The binding site on this target, a DNA-binding helix-turn-helix protein from Leptospira, is a strip of aromatic and aliphatic side chains bordered by lysines, arginines and glutamates. A binder has to cover the nonpolar surface while accommodating the charges around it. All structures and changes in binding described here come from computer prediction, and none has been measured in the lab.

Target sequence: MRASKKKESEKNVGFPERFRNLRLQKNLSQDELSKLVGIHANHLGRYERGLSKPSAETLQKLAEALDVSSDFLMAGASEDFAKAKFEDKDLLRMFQEIEKFPAEEKETIKKVLDAFLTKRKVQELSRA

Starting binder sequence: SRAAEEFVEALRRALRDPSIPEEVKEKAEEVLEEADGDPERVFFISMEIARRSPPGSRARAIGLALALVGYLFAKSQ

In silico complex, binder last:
């Protein structure tokens, strides 16, 4: 049964609620988002009510319009962040961009990462 | 939550490194406050900061660095 209830929506962080929340955060109506991505508005309403799921192609268009990865939009960050993959291709694109940064800015990124990873390693050794 | 407390502690310890520019420390604290210490929220807020910032800019670099830190911690959970 695919019932939508107030209590259920407060405790269930699934695609329909996540999609609606992301759309509202961008101050977009269903009609405005439908025009932006070229999808009929009644389909968006069905997605938000949990009555249907978008195809992979449609999901990608929606994710781009909402400025999130398609994996985040479908799977979410709260339950499956590690499983939903910030995909290898997304990480690769980030590193490719970083390679083009001025050397000073690349050093800033390296310093933050090195410091954070060092502190994490010390924490892990302390627990062992 | 414990994971958020551990993340905040680890990030703040890292930011005490004197080689970290003060601007990075200030931006990290702003992001931590907005994220309520949640590493997943840090990732998404920081990615948004980077996306809105000019390519190769300092703001974009800081955003990407914070996003990577949030991602790496969340993935290790």
């Amino acid at each position: 049964m695919r019932a939508s209830k107030k209590k259920e929506s407060e405790k269930n962080v699934g695609f329909p609620e996540r999609f609606r929340n992301l759309r509202l955060q961008k101050n977009l109506s269903q009609d405005e988002l439908s025009k932006l991505v070229g999808i009929h508005a009644n389909h968006l309403g069905r997605y938000e009510r949990g009555l249907s799921k978008p195809s992979a192609e449609t999901l990608q268009k929606l994710a781009e319009a909402l400025d999130v990865s398609s994996d985040f939009l479908m799977a979410g960050a709260s339950e499956d962040f590690a499983k939903a993959k910030f995909e290898d291709k997304d990480l690769l694109r980030m590193f490719q961009e970083i390679e083009k940064f001025p050397a000073e800015e690349k050093e800033t990124i390296k310093k933050v990462l090195d410091a954070f990873l060092t502190k994490r390693k010390v924490q892990e050794l302390s627990r062992a | 939550s414990r994971a958020a407390e551990e993340f905040v502690e680890a990030l703040r310890r890292a930011l005490r490194d004197p080689s970290i520019p003060e601007e990075v420390k200030e931006k990290a604290e702003e992001v931590l406050e907005e994220a309520d210490g949640d590493p997943e929220r840090v990732f998404f807020i920081s990615m948004e900061i980077a996306r809105r910032s000019p390519p190769g800019s300092r703001a974009r670099a800081i955003g990407l660095a914070l996003a990577l830190v949030g991602y790496l911690f969340a993935k290790s959970q």

The binder is a helical miniprotein of 77 residues that meets the target mainly through helices 1, 3 and 4. Each candidate is built on, and compared with, the baseline, meaning the best design up to that point. Substitutions always refer to the binder.

F73W enlarges a helix 4 ring that rests on target F116 and R120. It is predicted to destabilize the complex and is dropped. No reliable binding pose emerges, so the cause is uncertain, but the indole may be too large for the space beside those residues.

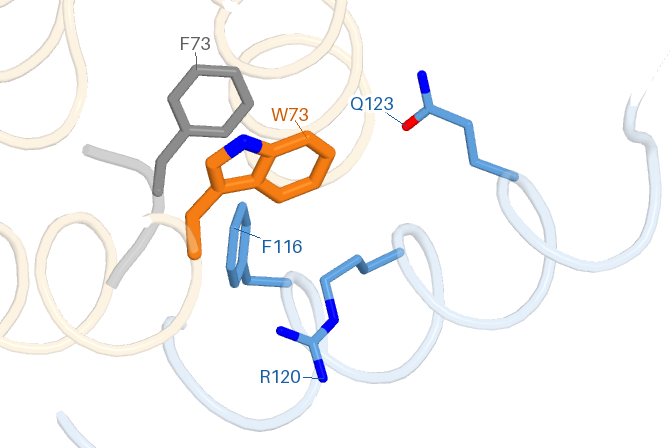
F73W near target F116, R120 and Q123, with the old side chain in gray, the new one in orange and target residues in blue. Each close-up shows one of several predicted models, with close polar atoms joined by dashes; a bond that most other predictions lack is treated as absent in the text.

E40I/L64M changes a helix 3 glutamate lying against target F81 and a helix 4 leucine that contacts target M94, I98 and F101. The candidate outperforms the starting design in silico and becomes the baseline. I40 touches target S78 and F81, and M64 keeps the leucine's partners, although binder R58 loses its salt bridge to target E104. Removing a charge beside an aromatic ring could help, as could the flexibility of methionine, but the two effects cannot be separated.

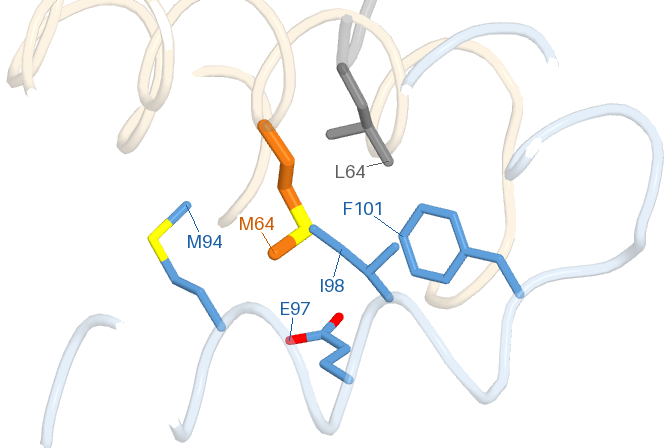
L64M among target M94, E97, I98 and F101.

A61I/A65V puts branched side chains on helix 4, where A61 meets target E105 and A65 meets target I109 and V112. The pair underperforms badly in silico, and no dependable pose is found. These alanines probably let the helix approach closely, and extra bulk at either could hold it away.

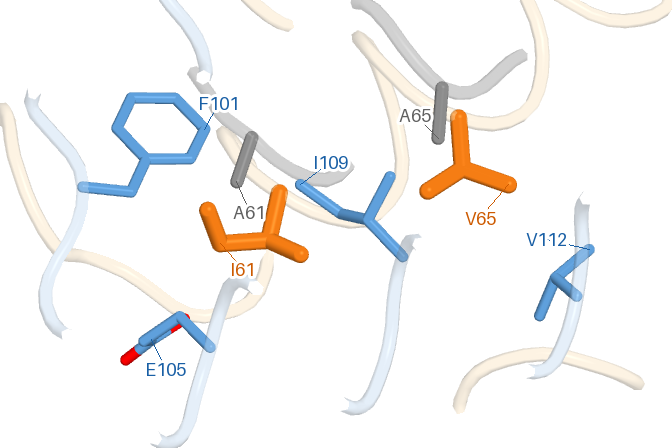
A61I and A65V with target F101, E105, I109 and V112.

R13Q neutralizes a helix 1 arginine that lies against target K119. This substitution is predicted to stabilize the complex and joins the baseline. Q13 keeps the contact, while binder E6 gains a salt bridge to target R120 and a backbone hydrogen bond with target Q123, and binder A10 also reaches R120. Taking a positive charge away from this basic patch plausibly lets helix 1 settle closer.

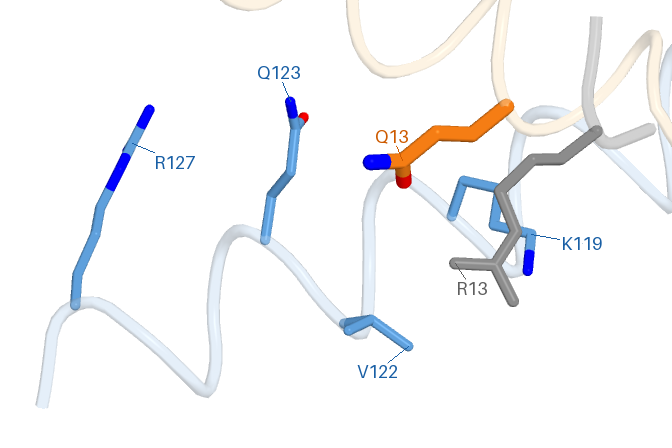
R13Q beside target K119, V122, Q123 and R127.

L68W replaces a helix 4 leucine nestled among target M94, F95 and L113. In silico it underperforms the baseline, so leucine stays. The tryptophan keeps those partners and adds target L91, but binder I40 loses target F86 and binder F43 loses target M94. The larger ring seems to fit at the expense of helix 3 packing.

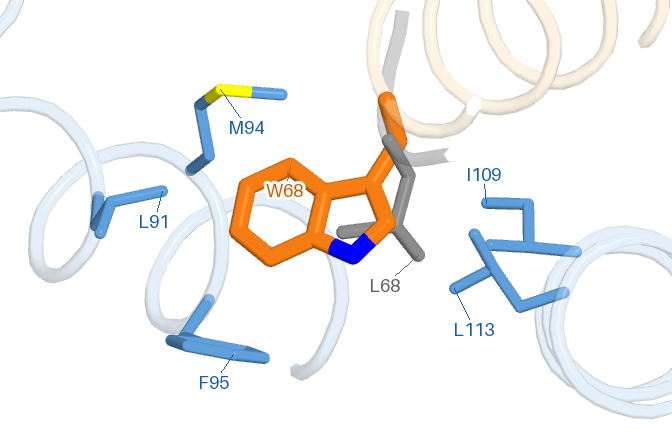
L68W with target L91, M94, F95, I109 and L113.

F7K/L11E charges two helix 1 positions that both press on target F116. The predicted result is a strong destabilization of the complex. K7 has no lasting target contact, E11 remains against F116, and binder A10 and E6 both lose target R120. Charged groups are likely poor replacements for the nonpolar cover over this ring.

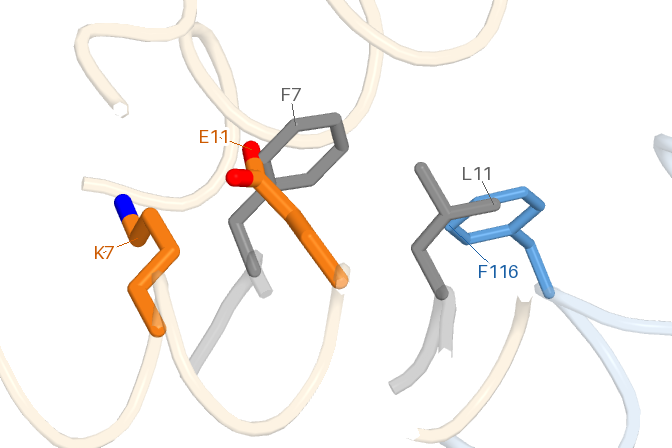
F7K and L11E next to target F116.

F7W/A14V stays hydrophobic but adds bulk at F7, on target F116, and at A14, which touches target A115 and F116. This candidate falls far below the baseline in silico. Without a trustworthy pose, crowding around F116 is only a guess, and either substitution could be responsible.

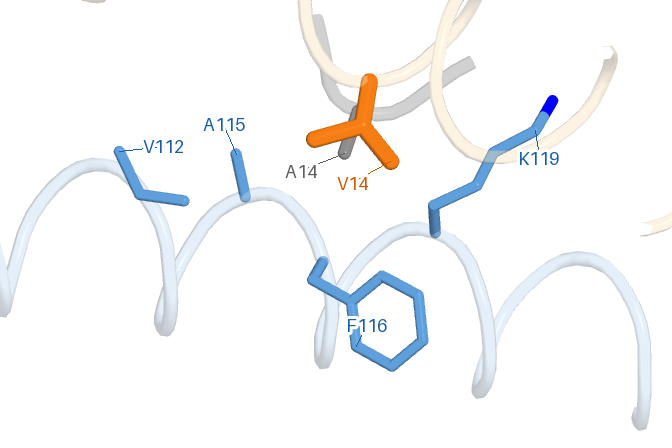
A14V facing target V112, A115, F116 and K119.

E6Y/R51L removes two charges. E6 forms salt bridges with target R120 and R127 and a backbone hydrogen bond with Q123, while R51, on helix 3, hydrogen-bonds to the backbone of target D67 and touches target V68. The complex is predicted to be destabilized, and the pair is discarded. Y6 keeps the hydrogen bond and lies along Q123 and R127, and L51 finds target F72. The new packing apparently does not repay the lost polar interactions.

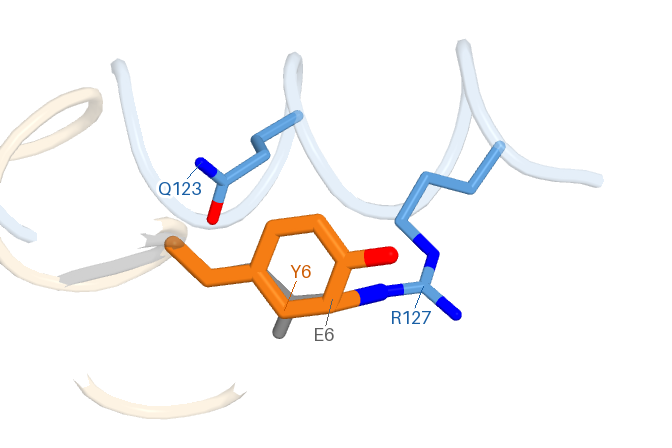
E6Y near target Q123 and R127, with the old binder laid onto the new pose.

F7M/I20L makes two nonpolar swaps, at the ring on target F116 and at a loop isoleucine on target V112. It underperforms by a wide margin in silico. The binder shifts, M7 holds no steady contact, and binder E6 loses its bonds to target R120 and Q123, although L20 touches target K111 and V112. Side-chain shape, beyond hydrophobicity alone, seems to matter at one or both sites.

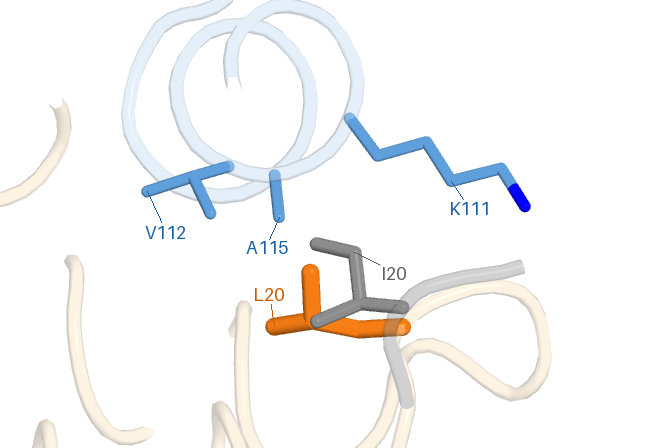
I20L with target K111, V112 and A115, the old binder overlaid on the new pose.

A67E/Y71K brings two charges onto helix 4. A67 only grazes target M94, whereas Y71 contacts target F86, K89, L91 and M94 and hydrogen-bonds to the backbone of K89 and L91. The pair is predicted to destabilize the complex severely. In a displaced pose, E67 lies on M94 and K71 retains only F86 and L91, without the hydrogen bonds. Losing the tyrosine and placing charge on a nonpolar patch may both contribute.

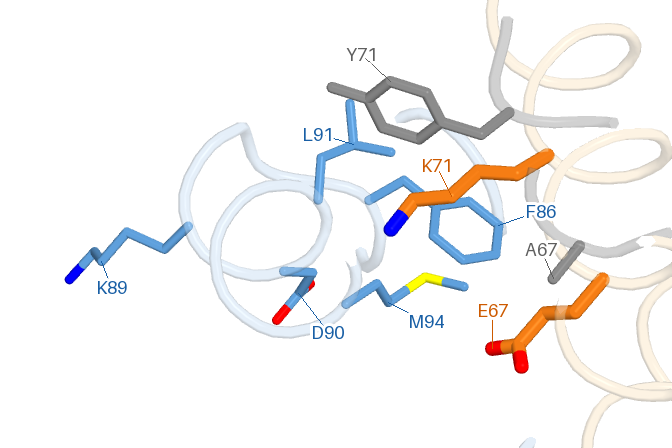
Y71K and A67E with target F86, K89, D90, L91 and M94.

L68P returns to the leucine that sits against target M94, F95 and L113. In silico it underperforms greatly, leaving no credible pose. Proline lacks the amide hydrogen that a helix needs and has a shorter reach, so it probably both distorts helix 4 and vacates the pocket.

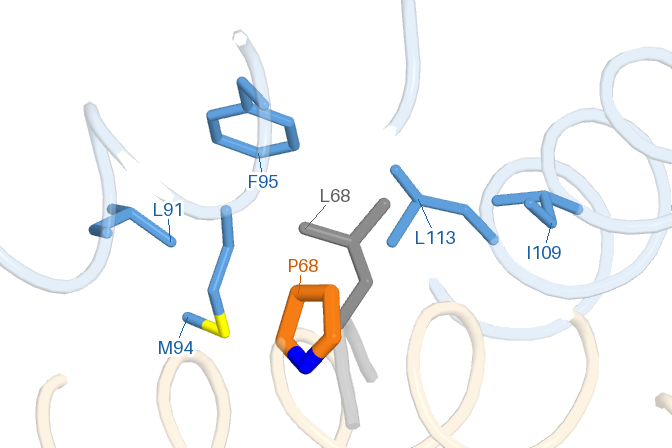
L68P among target L91, M94, F95, I109 and L113.

F7E/A65W sets an acid in place of the ring on target F116, and a tryptophan in place of the alanine on target I109 and V112. A large destabilization of the complex is predicted. No pose is reliable enough to inspect, but lost aromatic packing and overfilling at position 65 would each fit the earlier candidates.

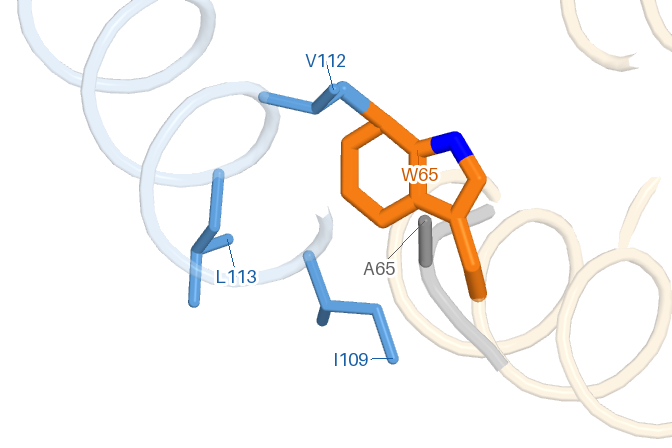
A65W against target I109, V112 and L113.

F44E/V69T alters a helix 3 phenylalanine that touches target D71, A75, A82, K85 and F86, and a helix 4 valine on target L113 and F116. The candidate outperforms the baseline in silico and replaces it. The pose moves: E44 makes no persistent contact, T69 keeps F116, binder L15 reaches target V112, and binder S19 and I20 reach target K111. Threonine preserves the size of valine, and the binder may be trading helix 3 contacts for a better seat at helix 1 and its loop. Neither substitution can be credited alone.

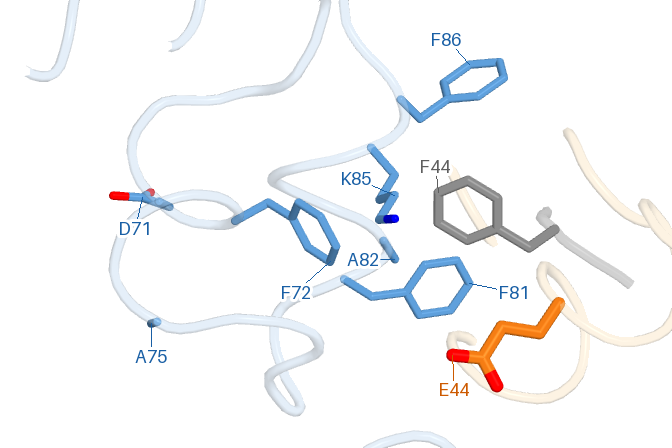
F44E with target D71, F72, A75, F81, A82, K85 and F86.

A14Q/R58K lengthens the alanine on target A115 and F116 and swaps the helix 4 arginine that pairs with target E104 and E105. The complex is predicted to be heavily destabilized, and no convincing pose remains. Lysine keeps the charge, which makes crowding at position 14 the more tempting explanation, though the geometry of arginine could also matter.

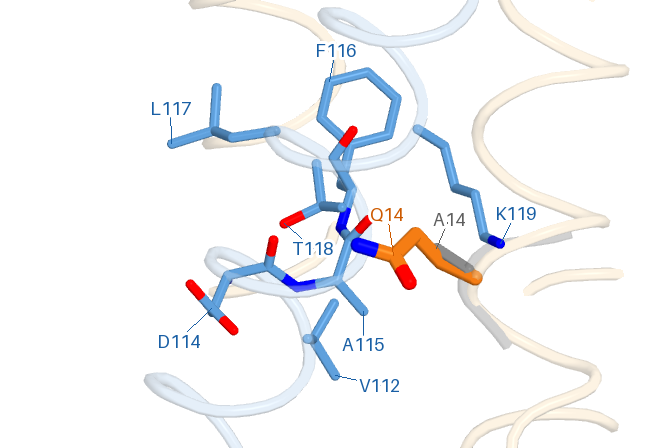
A14Q near target V112, A115, F116 and K119, with the variant laid onto the earlier design's pose.

A3R adds a charge near the start of helix 1, where the alanine has no steady target contact. It performs on a par with the baseline in silico and is not adopted. The arginine finds no lasting partner either, as expected of a position outside the interface.

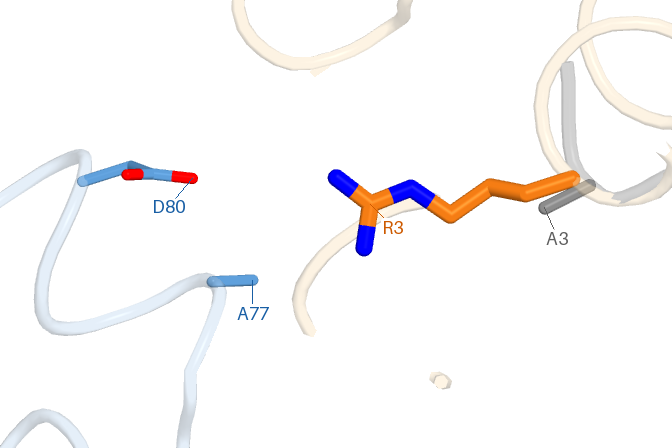
A3R and target A77 and D80, with the old binder laid onto the new pose.

D17E/E44F lengthens a loop acid and restores the helix 3 phenylalanine, at two positions that have no regular target contact. Predicted stability is essentially unchanged, and the baseline stands. E17 brushes target A115, and F44 lies on target F81 and A84. This packing brings no evident gain, which suggests that a ring at position 44 is dispensable in this design.

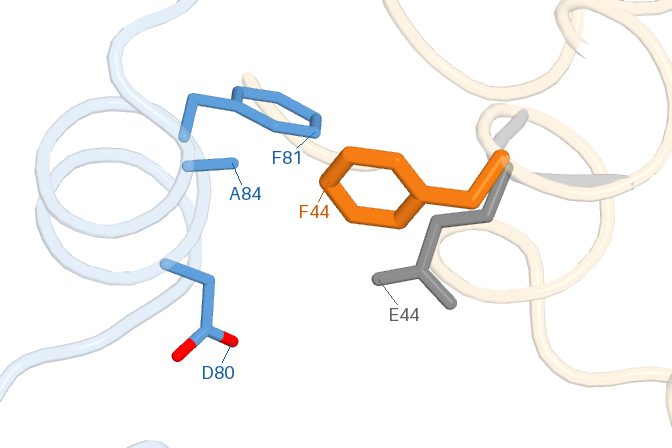
E44F beside target D80, F81 and A84, the old binder overlaid on the new pose.

Q13A/F43Y trims the glutamine on target K119 and adds a hydroxyl to the helix 3 ring on target F86. The candidate matches the baseline in silico and is not carried forward. A13 still touches K119, and Y43 adds target M94 as binder M47 loses it. That alanine appears to serve as well as glutamine supports the idea that R13Q helps by removing arginine.

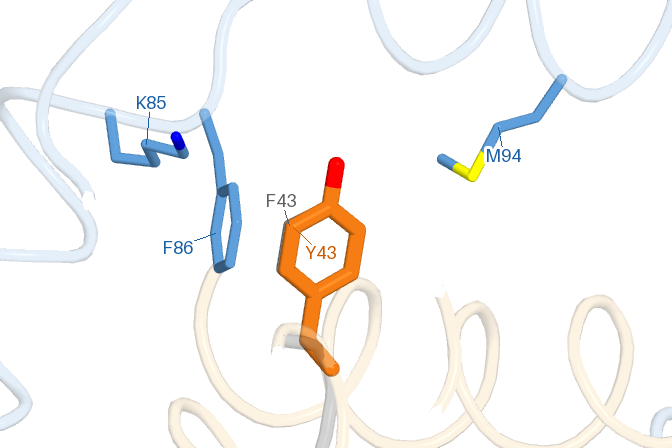
F43Y with target K85, F86 and M94, the old binder laid onto the new pose.

E44R/T69L reverses the charge of a glutamate with no steady target partner and enlarges the threonine on target F116. It is predicted to destabilize the complex sharply, with no reliable pose to explain why. Leucine may overfill a space that takes valine or threonine, though an effect of the arginine cannot be excluded.

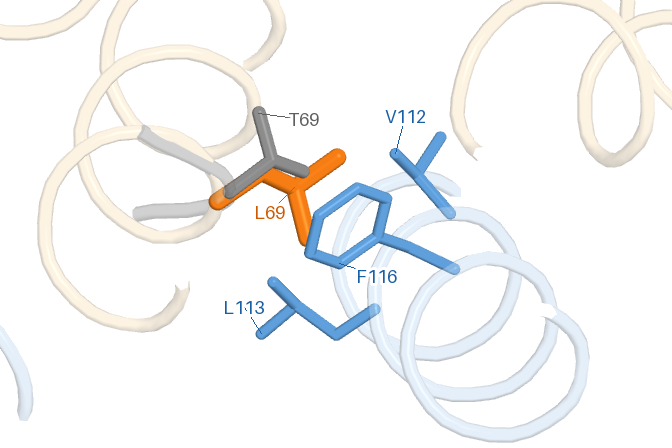
T69L near target V112, L113 and F116, with the variant laid onto the earlier design's pose.

The best design overall carries R13Q/E40I/F44E/L64M/V69T. It far outperforms the starting binder in silico, and its interface is predicted with confidence.

Final binder sequence: SRAAEEFVEALRQALRDPSIPEEVKEKAEEVLEEADGDPIRVFEISMEIARRSPPGSRARAIGMALALTGYLFAKSQ

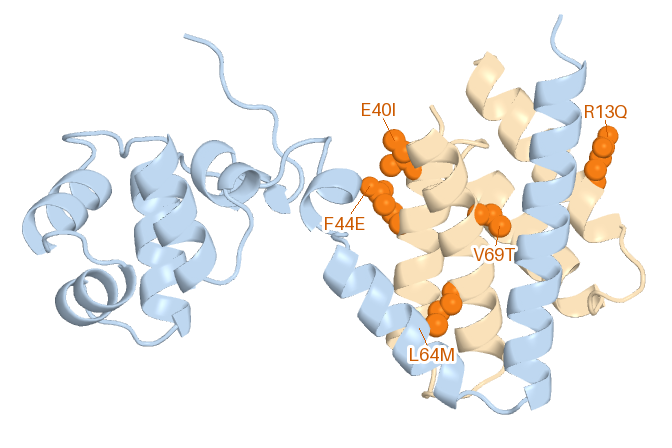
The final complex, with the target in pale blue, the binder in pale orange and the side chains that differ from the start as orange spheres.

For this target, the predictions favor a closely fitted nonpolar core. Binder F7, A10, L11, A14, T69 and F73 surround target F116, while binder M64, L68 and Y71 cover the patch formed by target F86, L91, M94, F95, I98 and F101. The favored side chains are phenylalanine at 7 and 73, leucine at 11 and 68, tyrosine at 71, alanine at 14, 61 and 65, and something valine-sized at 69, although many of these preferences rest on paired substitutions.

At the rim, the predictions favor complementary charge: binder E6 against target R120 and R127, binder R58 and R60 against target E104, E105 and E97, and a neutral residue at 13 beside target K119. Position 3 appears tolerant, and position 44 takes glutamate or phenylalanine. The changes to avoid are added bulk at the closely packed positions, charge in the nonpolar core and proline within helix 4.